Mutating an Antibody Fv Against Lipoprotein Spr

The target was lipoprotein Spr from Vibrionaceae.

Target sequence: MYQFYNEWEGTPYRLGGTKKSGIDCSAFVQKAFVEAYKMSLPRTTRQQSKQGVEMSWSDAQQGDLVFFKTKRSTYHVGIYLGNKQFMHASTSKGVIISRIDNPYWASKFWQVRRVTM

Starting Fv: VH: QVQLVQSGGEVKKPGASVKVSCKASGYSFSDDAISWVRQAPGQGLEWMGWIIIPFGSINYEQKFQGRVTMTTDTSTGTAYMELRSLTSDDTAVYYCARSPFGRGGRRLGGAMDVWGQGTTVTVSS VL: DIQLTQSPDSLAVSLGERATINCKSSQSLAFYEDEGDLLAWYQQKPGQPPKLLIYWASTRASGVPDRFSGSGSGTDFTLTISSLQAEDVAVYYCQQYDGLRTTFGGGTKVDIK

Here is the predicted structure of the unmutated complex.
Amino acid sequence: MYQFYNEWEGTPYRLGGTKKSGIDCSAFVQKAFVEAYKMSLPRTTRQQSKQGVEMSWSDAQQGDLVFFKTKRSTYHVGIYLGNKQFMHASTSKGVIISRIDNPYWASKFWQVRRVTM
Amino acid sequence: QVQLVQSGGEVKKPGASVKVSCKASGYSFSDDAISWVRQAPGQGLEWMGWIIIPFGSINYEQKFQGRVTMTTDTSTGTAYMELRSLTSDDTAVYYCARSPFGRGGRRLGGAMDVWGQGTTVTVSS
Amino acid sequence: DIQLTQSPDSLAVSLGERATINCKSSQSLAFYEDEGDLLAWYQQKPGQPPKLLIYWASTRASGVPDRFSGSGSGTDFTLTISSLQAEDVAVYYCQQYDGLRTTFGGGTKVDIK
């Protein structure tokens, strides 16, 4: 996961994007999972939010998907890295690591999903 | 039985501090948020802030920023609210209330489904 | 900053009659289809803490009598007590939770006429 992050860090956000010129949050997760786990995930955040098993926050582990409801009818997804950190394609800052205990992200938190066996 | 039980009422002089406790029982304390809400005599409800316990994330209402401290002790399932530099305007009943945070991740701005009994704080000279 | 305005400030209703309380938000509280709008209603009797009645604008909390119902969407919300009982004499508050800070309406006192 960290090697993948280093490759993509700073990549700008683009809705529907799948490339280094611009990528969205669910495409970033897709690419990370193909690279790290050889696993195919659905293209959209809404579809990804239904994958695997819902976990309580207290059971969250590195590699789990973390989901947020950032705007009306808008979902956001990232990959939990442990230690209250997650990597994601941020709409404002591109591909970065953020903290889930940041007041903004904490207030938008929706669920944790485990898609790995 | 889910309950929030608060510490007893207090009489304080202007300039003092008060620390109200809120002990949770009958559920997993570490999976929710605790809000503090006060009500001055004859007045409506005023939200003071919250702590999102799973994340340790705290957000204070602007009016109380710098005067309030909200903490938890997860080993005892107890939340605390300390209000400093009291004035007569701080005379109120202080409530703790939980907001479900559990599976489904409903914004903690969700409903406050369990309330403490209230703690009356009277500030007079 | 989301402001809630309740109306009326007080209301007198005969036993068995309908009581209607309104709450207007300065911004839309609409959310996802499967979760409802981010508005709650509370009942507070004298000397008691508030009690949750309705959340997501229209979902009745556990143990709340069927005579209490919430409706509305976006910016305009209503709490209805279909047949007022003596024990329903209280102050009622709406609450929004679509932001970093939650806010309450100013309250509506319901009395028996």

Every structure and effect on binding described here is a model's best estimate, and none was measured.

The first round made the mutation L:F31W in CDR-L1, where L:Phe31 rested against the target's Lys69. (H: and L: mark the antibody's heavy and light chains, each numbered sequentially, and unprefixed residues belong to the target.) Predicted binding was greatly improved, and the mutant became the current lead. L:Trp31 touched both Lys69 and Thr70, while L:Tyr32 gained a hydrogen bond to the Thr70 backbone and H:Asn59 met Pro103. The larger ring probably covered this target strand more fully.

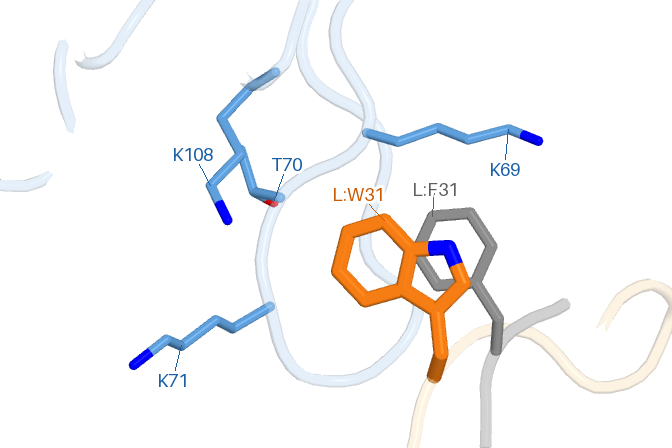
L:F31W near Lys69, Thr70, Lys71 and Lys108, with the old side chain in gray, the new one in orange and target residues in blue. Throughout, dashed lines are the polar contacts of just the one model drawn; the discussion ignores those that don't recur across predictions.

Round 2 tested H:R103Y in CDR-H3, where the arginine lay against Glu54 and formed a salt bridge with it. Predicted affinity fell, and the current lead was kept. The tyrosine touched Glu54, Met55 and Ser56, but this broader contact apparently did not make up for the lost charge pair.

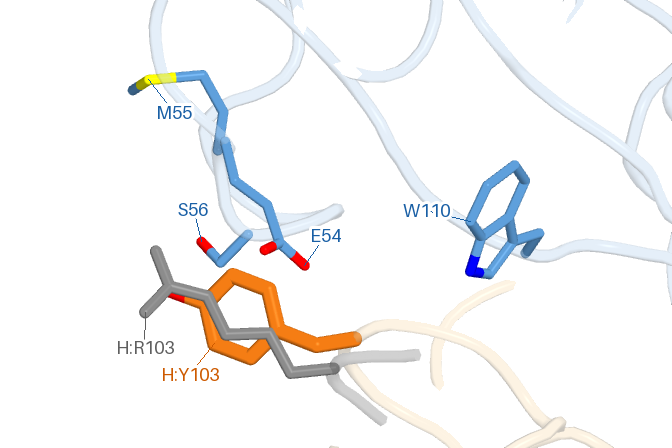
H:R103Y beside the target's Glu54, Met55, Ser56 and Trp110.

In round 3, L:W31S replaced the tryptophan that covered Lys69 and Thr70. By the model, this design was far less likely to bind, so L:Trp31 stayed. The serine made only a backbone hydrogen bond to Ser73. Nearby, L:Tyr32 bonded to the Lys69 backbone, L:Glu35 leaned on Lys69, and L:Asp98 touched Lys71. These scattered gains seemed a poor substitute for a broad aromatic surface.

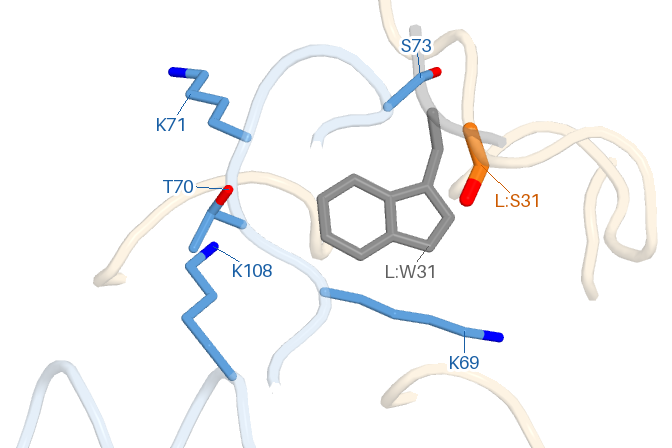
L:W31S with the target's Lys69, Thr70, Lys71 and Ser73.

Round 4 introduced H:G102V at a CDR-H3 glycine that only grazed Phe109. Predicted binding was reduced, and the mutation was dropped. The valine found no lasting contact with the target, so the contacts explain little. Glycine allows backbone angles that a branched residue resists, and the loop may have needed that freedom.

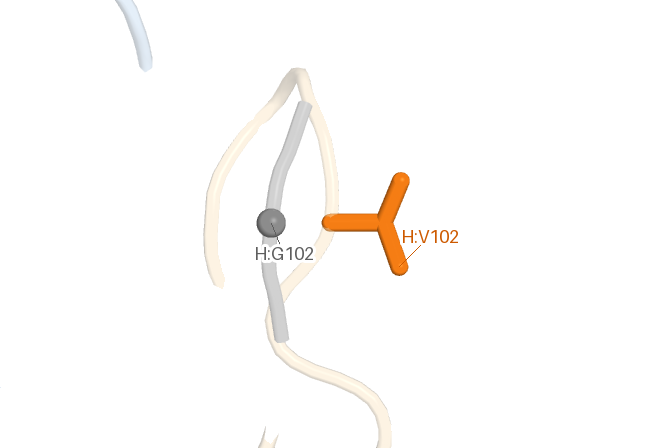
H:G102V, with no target residue near enough to be drawn.

Round 5 made L:Y32N in CDR-L1. The tyrosine sat among Lys69, Ser73, Thr74 and Tyr75 and hydrogen-bonded to the backbones of Thr70 and Thr74. Predicted affinity fell, leaving the current lead in place. The asparagine held no steady contact, and H:Asn59 parted from Pro103, although L:Trp31 reached Lys108 and L:Asp34 gained a salt bridge to Arg46 and a hydrogen bond to Tyr75. A short amide probably could not fill the space left by the ring.

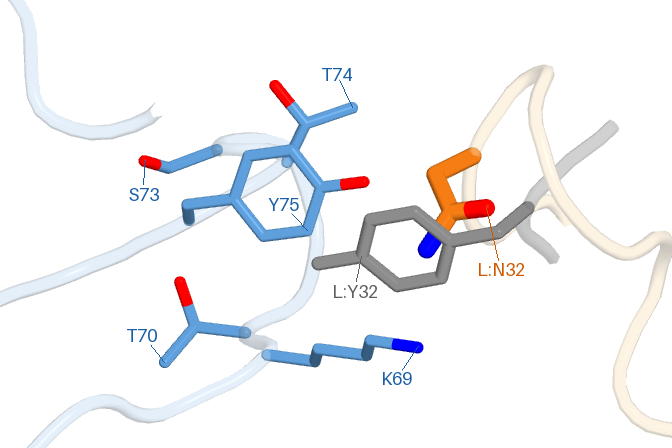
L:Y32N among the target's Lys69, Thr70, Ser73, Thr74 and Tyr75.

In round 6, L:D98G removed a CDR-L3 side chain that made only marginal contact with Lys108. Predicted binding was sharply reduced, and the aspartate was retained. The glycine was just as marginally in touch with Lys108, so direct contacts do not account for so large an effect. Losing a negative charge near the target's lysines, or loosening the loop, could have contributed.

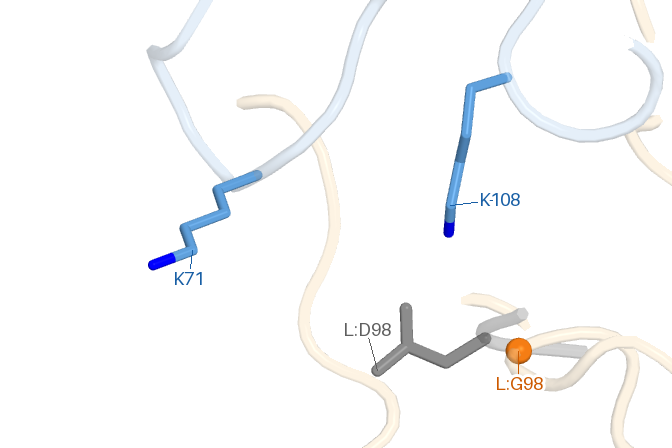
L:D98G near the target's Lys71 and Lys108.

Round 7 tested L:Y32F, again at the tyrosine that lay against Lys69, Ser73, Thr74 and Tyr75 and bonded to the target backbone. Predicted affinity rose, and the mutation joined L:F31W in the current lead. The phenylalanine kept the same packing partners without the hydrogen bonds, and L:Asp98 gained a salt bridge to Lys108. Taken with the asparagine result, this suggested that the ring was what mattered. A hydroxyl must shed water to enter an interface, and its new bonds do not always repay that cost.

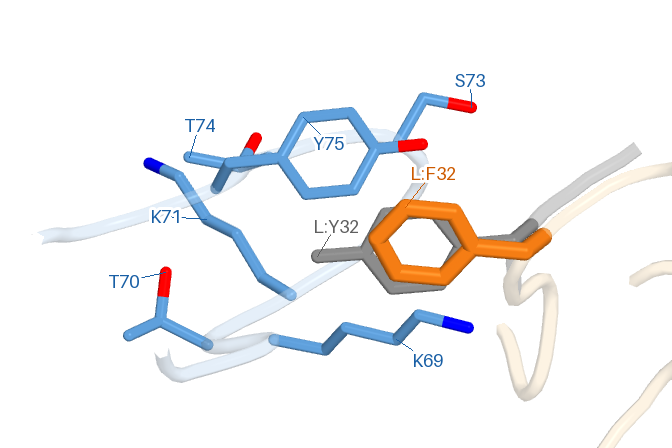
L:Y32F among the target's Lys69, Thr70, Ser73, Thr74 and Tyr75.

Round 8 moved to CDR-H2 with H:S57D. The serine touched Asp101 and hydrogen-bonded to its backbone. The model judged the mutant much less likely to bind, and it was set aside. No reliable pose emerged from which to read new contacts. A larger polar group may have fitted poorly here, and repulsion from Asp101 could have added to the penalty.

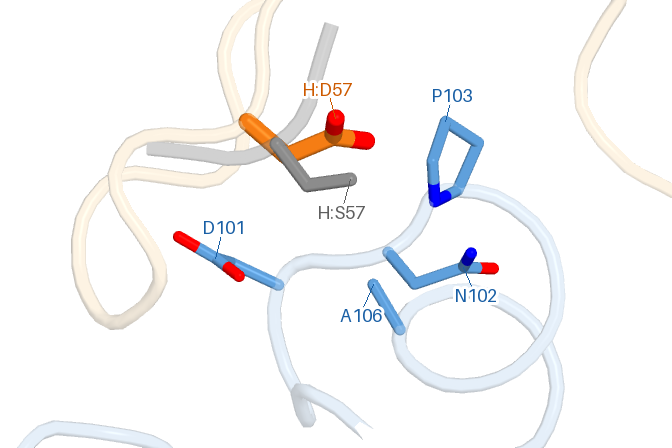
H:S57D beside the target's Asp101, Asn102, Pro103 and Ala106.

In round 9, L:E35R reversed the charge of a CDR-L1 glutamate that formed a salt bridge with Lys69. Predicted affinity fell steeply, so the glutamate stayed. The arginine found no stable partner, and the bridge from L:Asp98 to Lys108 also disappeared. This lysine-rich part of the target probably disfavored another positive charge.

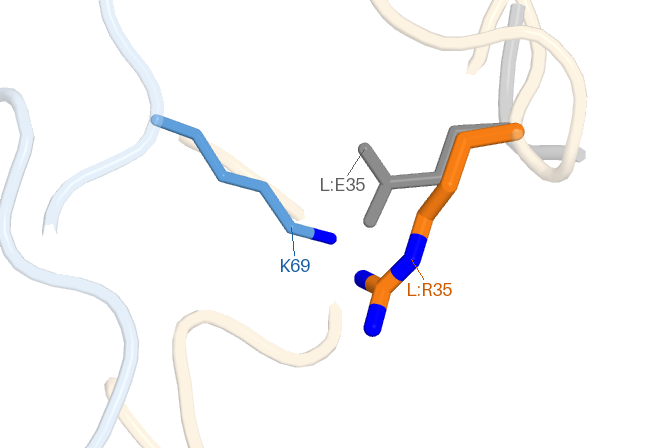
L:E35R and the target's Lys69.

Round 10 made L:G99R at a CDR-L3 glycine that brushed Ser107 and Lys108. The current lead was kept because predicted binding was reduced. The arginine made no persistent contact, leaving the cause uncertain. Its charge may have been unwelcome near Lys108, or its bulk may have disturbed the loop.

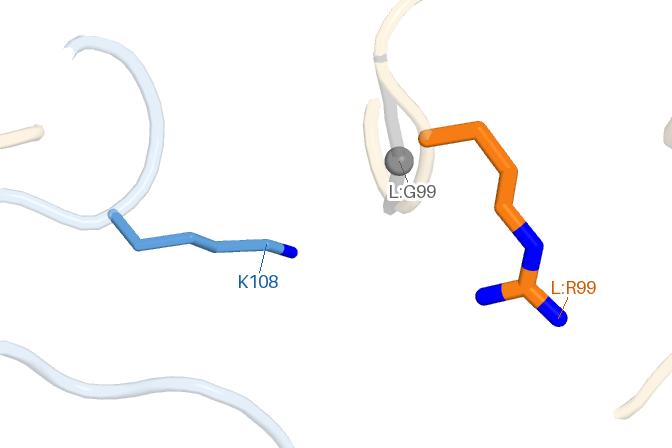
L:G99R and the target's Lys108.

Round 11 tested H:F55Y in CDR-H2. The phenylalanine nestled among Trp57, Ile100, Asp101, Ala106 and Phe109, while its backbone hydrogen-bonded to Lys84. Predicted binding was greatly reduced, and the mutation was discarded. The tyrosine kept the backbone bond but no longer touched Ile100 or Asp101, and H:Phe101 lost contact with Phe109. This largely nonpolar pocket seemed unable to take a hydroxyl without displacing the ring.

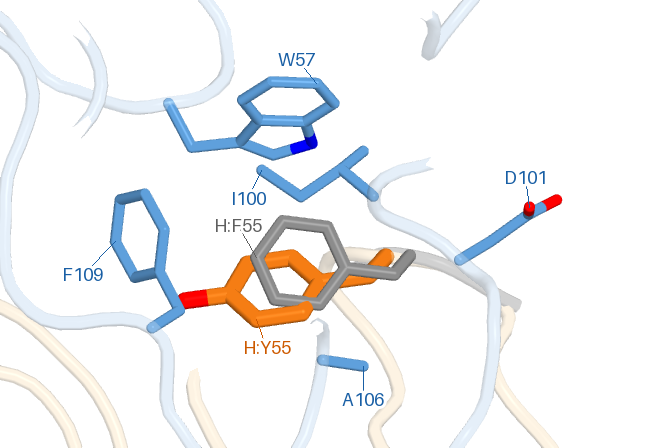
H:F55Y among the target's Trp57, Ile100, Asp101, Ala106 and Phe109.

In round 12, H:I52W replaced a CDR-H2 isoleucine that rested on Ala106. By the model, the result was far less likely to bind, and the isoleucine remained. The tryptophan still touched Ala106, and H:Pro54 gained packing against Trp57. However, H:Asn59 left Pro103, and the hydrogen bonds from H:Gly104 to the Trp110 backbone and from H:Arg106 to the Ser107 backbone were lost. The bulky ring probably pushed neighboring parts of the interface out of register.

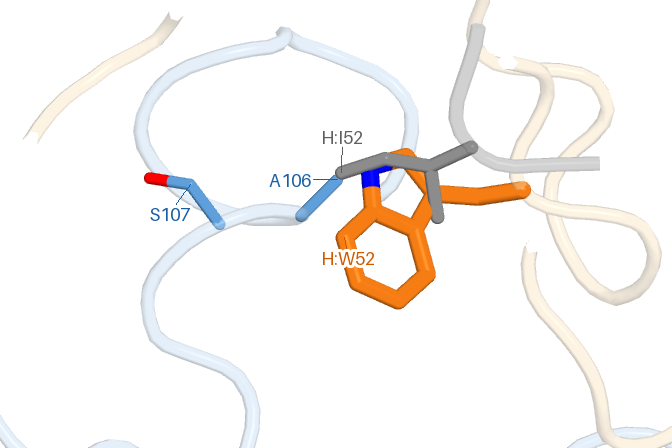
H:I52W next to the target's Ala106 and Ser107.

Round 13 made H:S57N at the serine that touched Asp101 and bonded to its backbone. Predicted affinity fell sharply, and the current lead stood. As with aspartate, the model could not place the antibody with confidence. Because asparagine is neutral, charge alone could not explain both results, and the size and polarity shared by the two side chains were likelier causes.

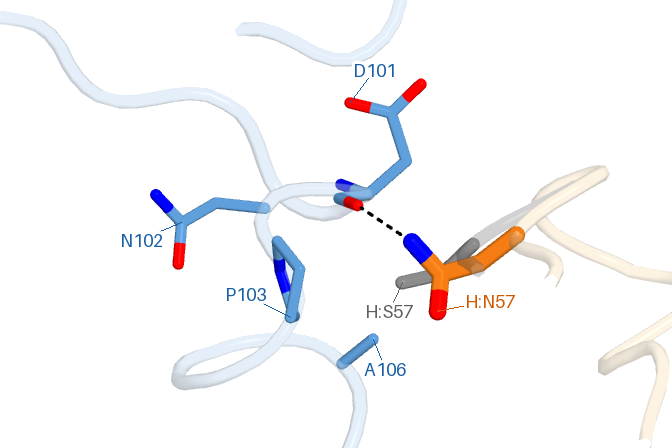
H:S57N beside the target's Asp101, Asn102, Pro103 and Ala106.

Round 14 made H:S57A at the same serine, still packed against and bonded to Asp101. Predicted binding was improved, and the mutation was carried into the current lead. The alanine kept the contact with Asp101 without the hydrogen bond, and H:Trp50 came to rest on Pro103. All three substitutions were consistent with a tight space in which a small nonpolar group let the surfaces settle together.

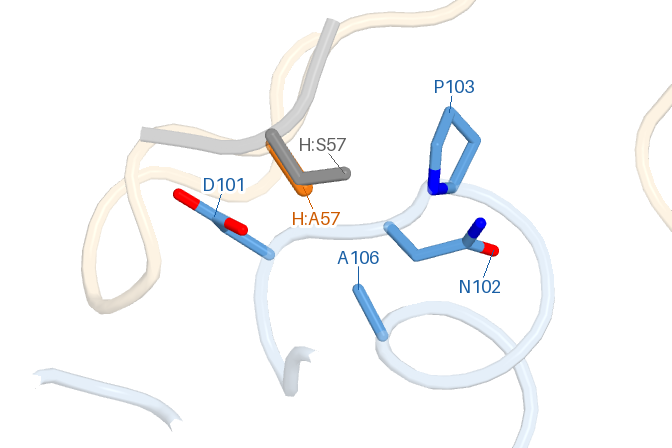
H:S57A beside the target's Asp101, Asn102, Pro103 and Ala106.

In round 15, H:G104R altered a CDR-H3 glycine whose backbone hydrogen-bonded to that of Trp110. Predicted binding was essentially unchanged, and the mutation was not adopted. The arginine lay against Glu54, Trp110 and Gln111 and formed a salt bridge with Glu54. It also came close to the like charge of Arg113, and both it and H:Gly105 lacked the earlier backbone bonds to Trp110. The gains and losses appeared to cancel.

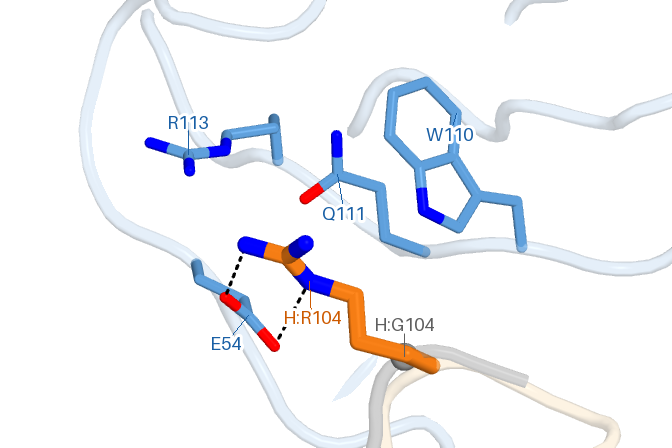
H:G104R with the target's Glu54, Trp110, Gln111 and Arg113.

Round 16 tested H:F55H at the phenylalanine surrounded by Trp57, Ile100, Asp101, Ala106 and Phe109. Predicted affinity fell, and the phenylalanine was kept. The histidine retained the backbone bond to Lys84 and added a hydrogen bond to Trp57, but like tyrosine it lost Ile100 and Asp101. Both results suggested that this pocket preferred a wholly nonpolar ring.

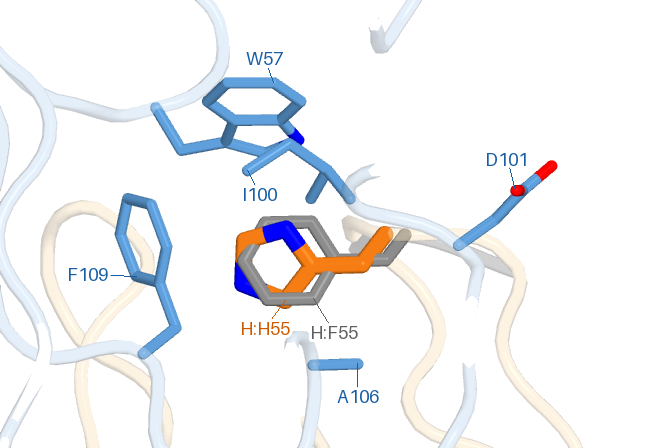
H:F55H among the target's Trp57, Ile100, Asp101, Ala106 and Phe109.

The best design overall was L:F31W/L:Y32F/H:S57A. By the model, it was far more likely to bind than the starting Fv, and its interface was predicted with confidence.

Final Fv: VH: QVQLVQSGGEVKKPGASVKVSCKASGYSFSDDAISWVRQAPGQGLEWMGWIIIPFGAINYEQKFQGRVTMTTDTSTGTAYMELRSLTSDDTAVYYCARSPFGRGGRRLGGAMDVWGQGTTVTVSS VL: DIQLTQSPDSLAVSLGERATINCKSSQSLAWFEDEGDLLAWYQQKPGQPPKLLIYWASTRASGVPDRFSGSGSGTDFTLTISSLQAEDVAVYYCQQYDGLRTTFGGGTKVDIK

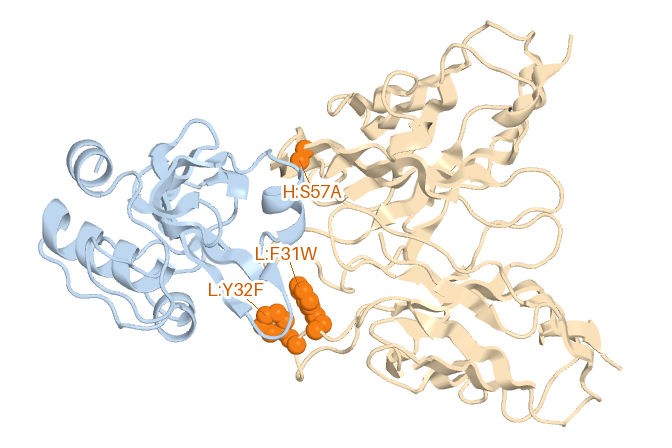
The whole final complex, with the target in pale blue, the Fv in pale orange and the side chains that differ from the start as orange spheres.

On the light chain, the predictions favored aromatic rings along the target's stretch from Lys69 to Tyr75, with a large one at L:Trp31 and one without a hydroxyl at L:Phe32. They also favored the acidic L:Glu35 and L:Asp98 opposite Lys69 and Lys108. On the heavy chain, they favored closely fitting nonpolar side chains: H:Phe55 in the pocket around Trp57, Ile100 and Phe109, the medium-sized H:Ile52 on Ala106, and the small H:Ala57 against Asp101. In CDR-H3, they supported keeping the flexible H:Gly102 and the charged H:Arg103, while H:Gly104 and H:Gly105 paired with the Trp110 backbone.

The predictions disfavored small polar residues in place of the CDR-L1 rings, lost acids or added arginines near the target's lysines, polar rings in place of H:Phe55, and extra bulk at H:Ile52 or H:Ala57. Against this target, a side chain of suitable size and character generally did more for predicted binding than an additional hydrogen bond.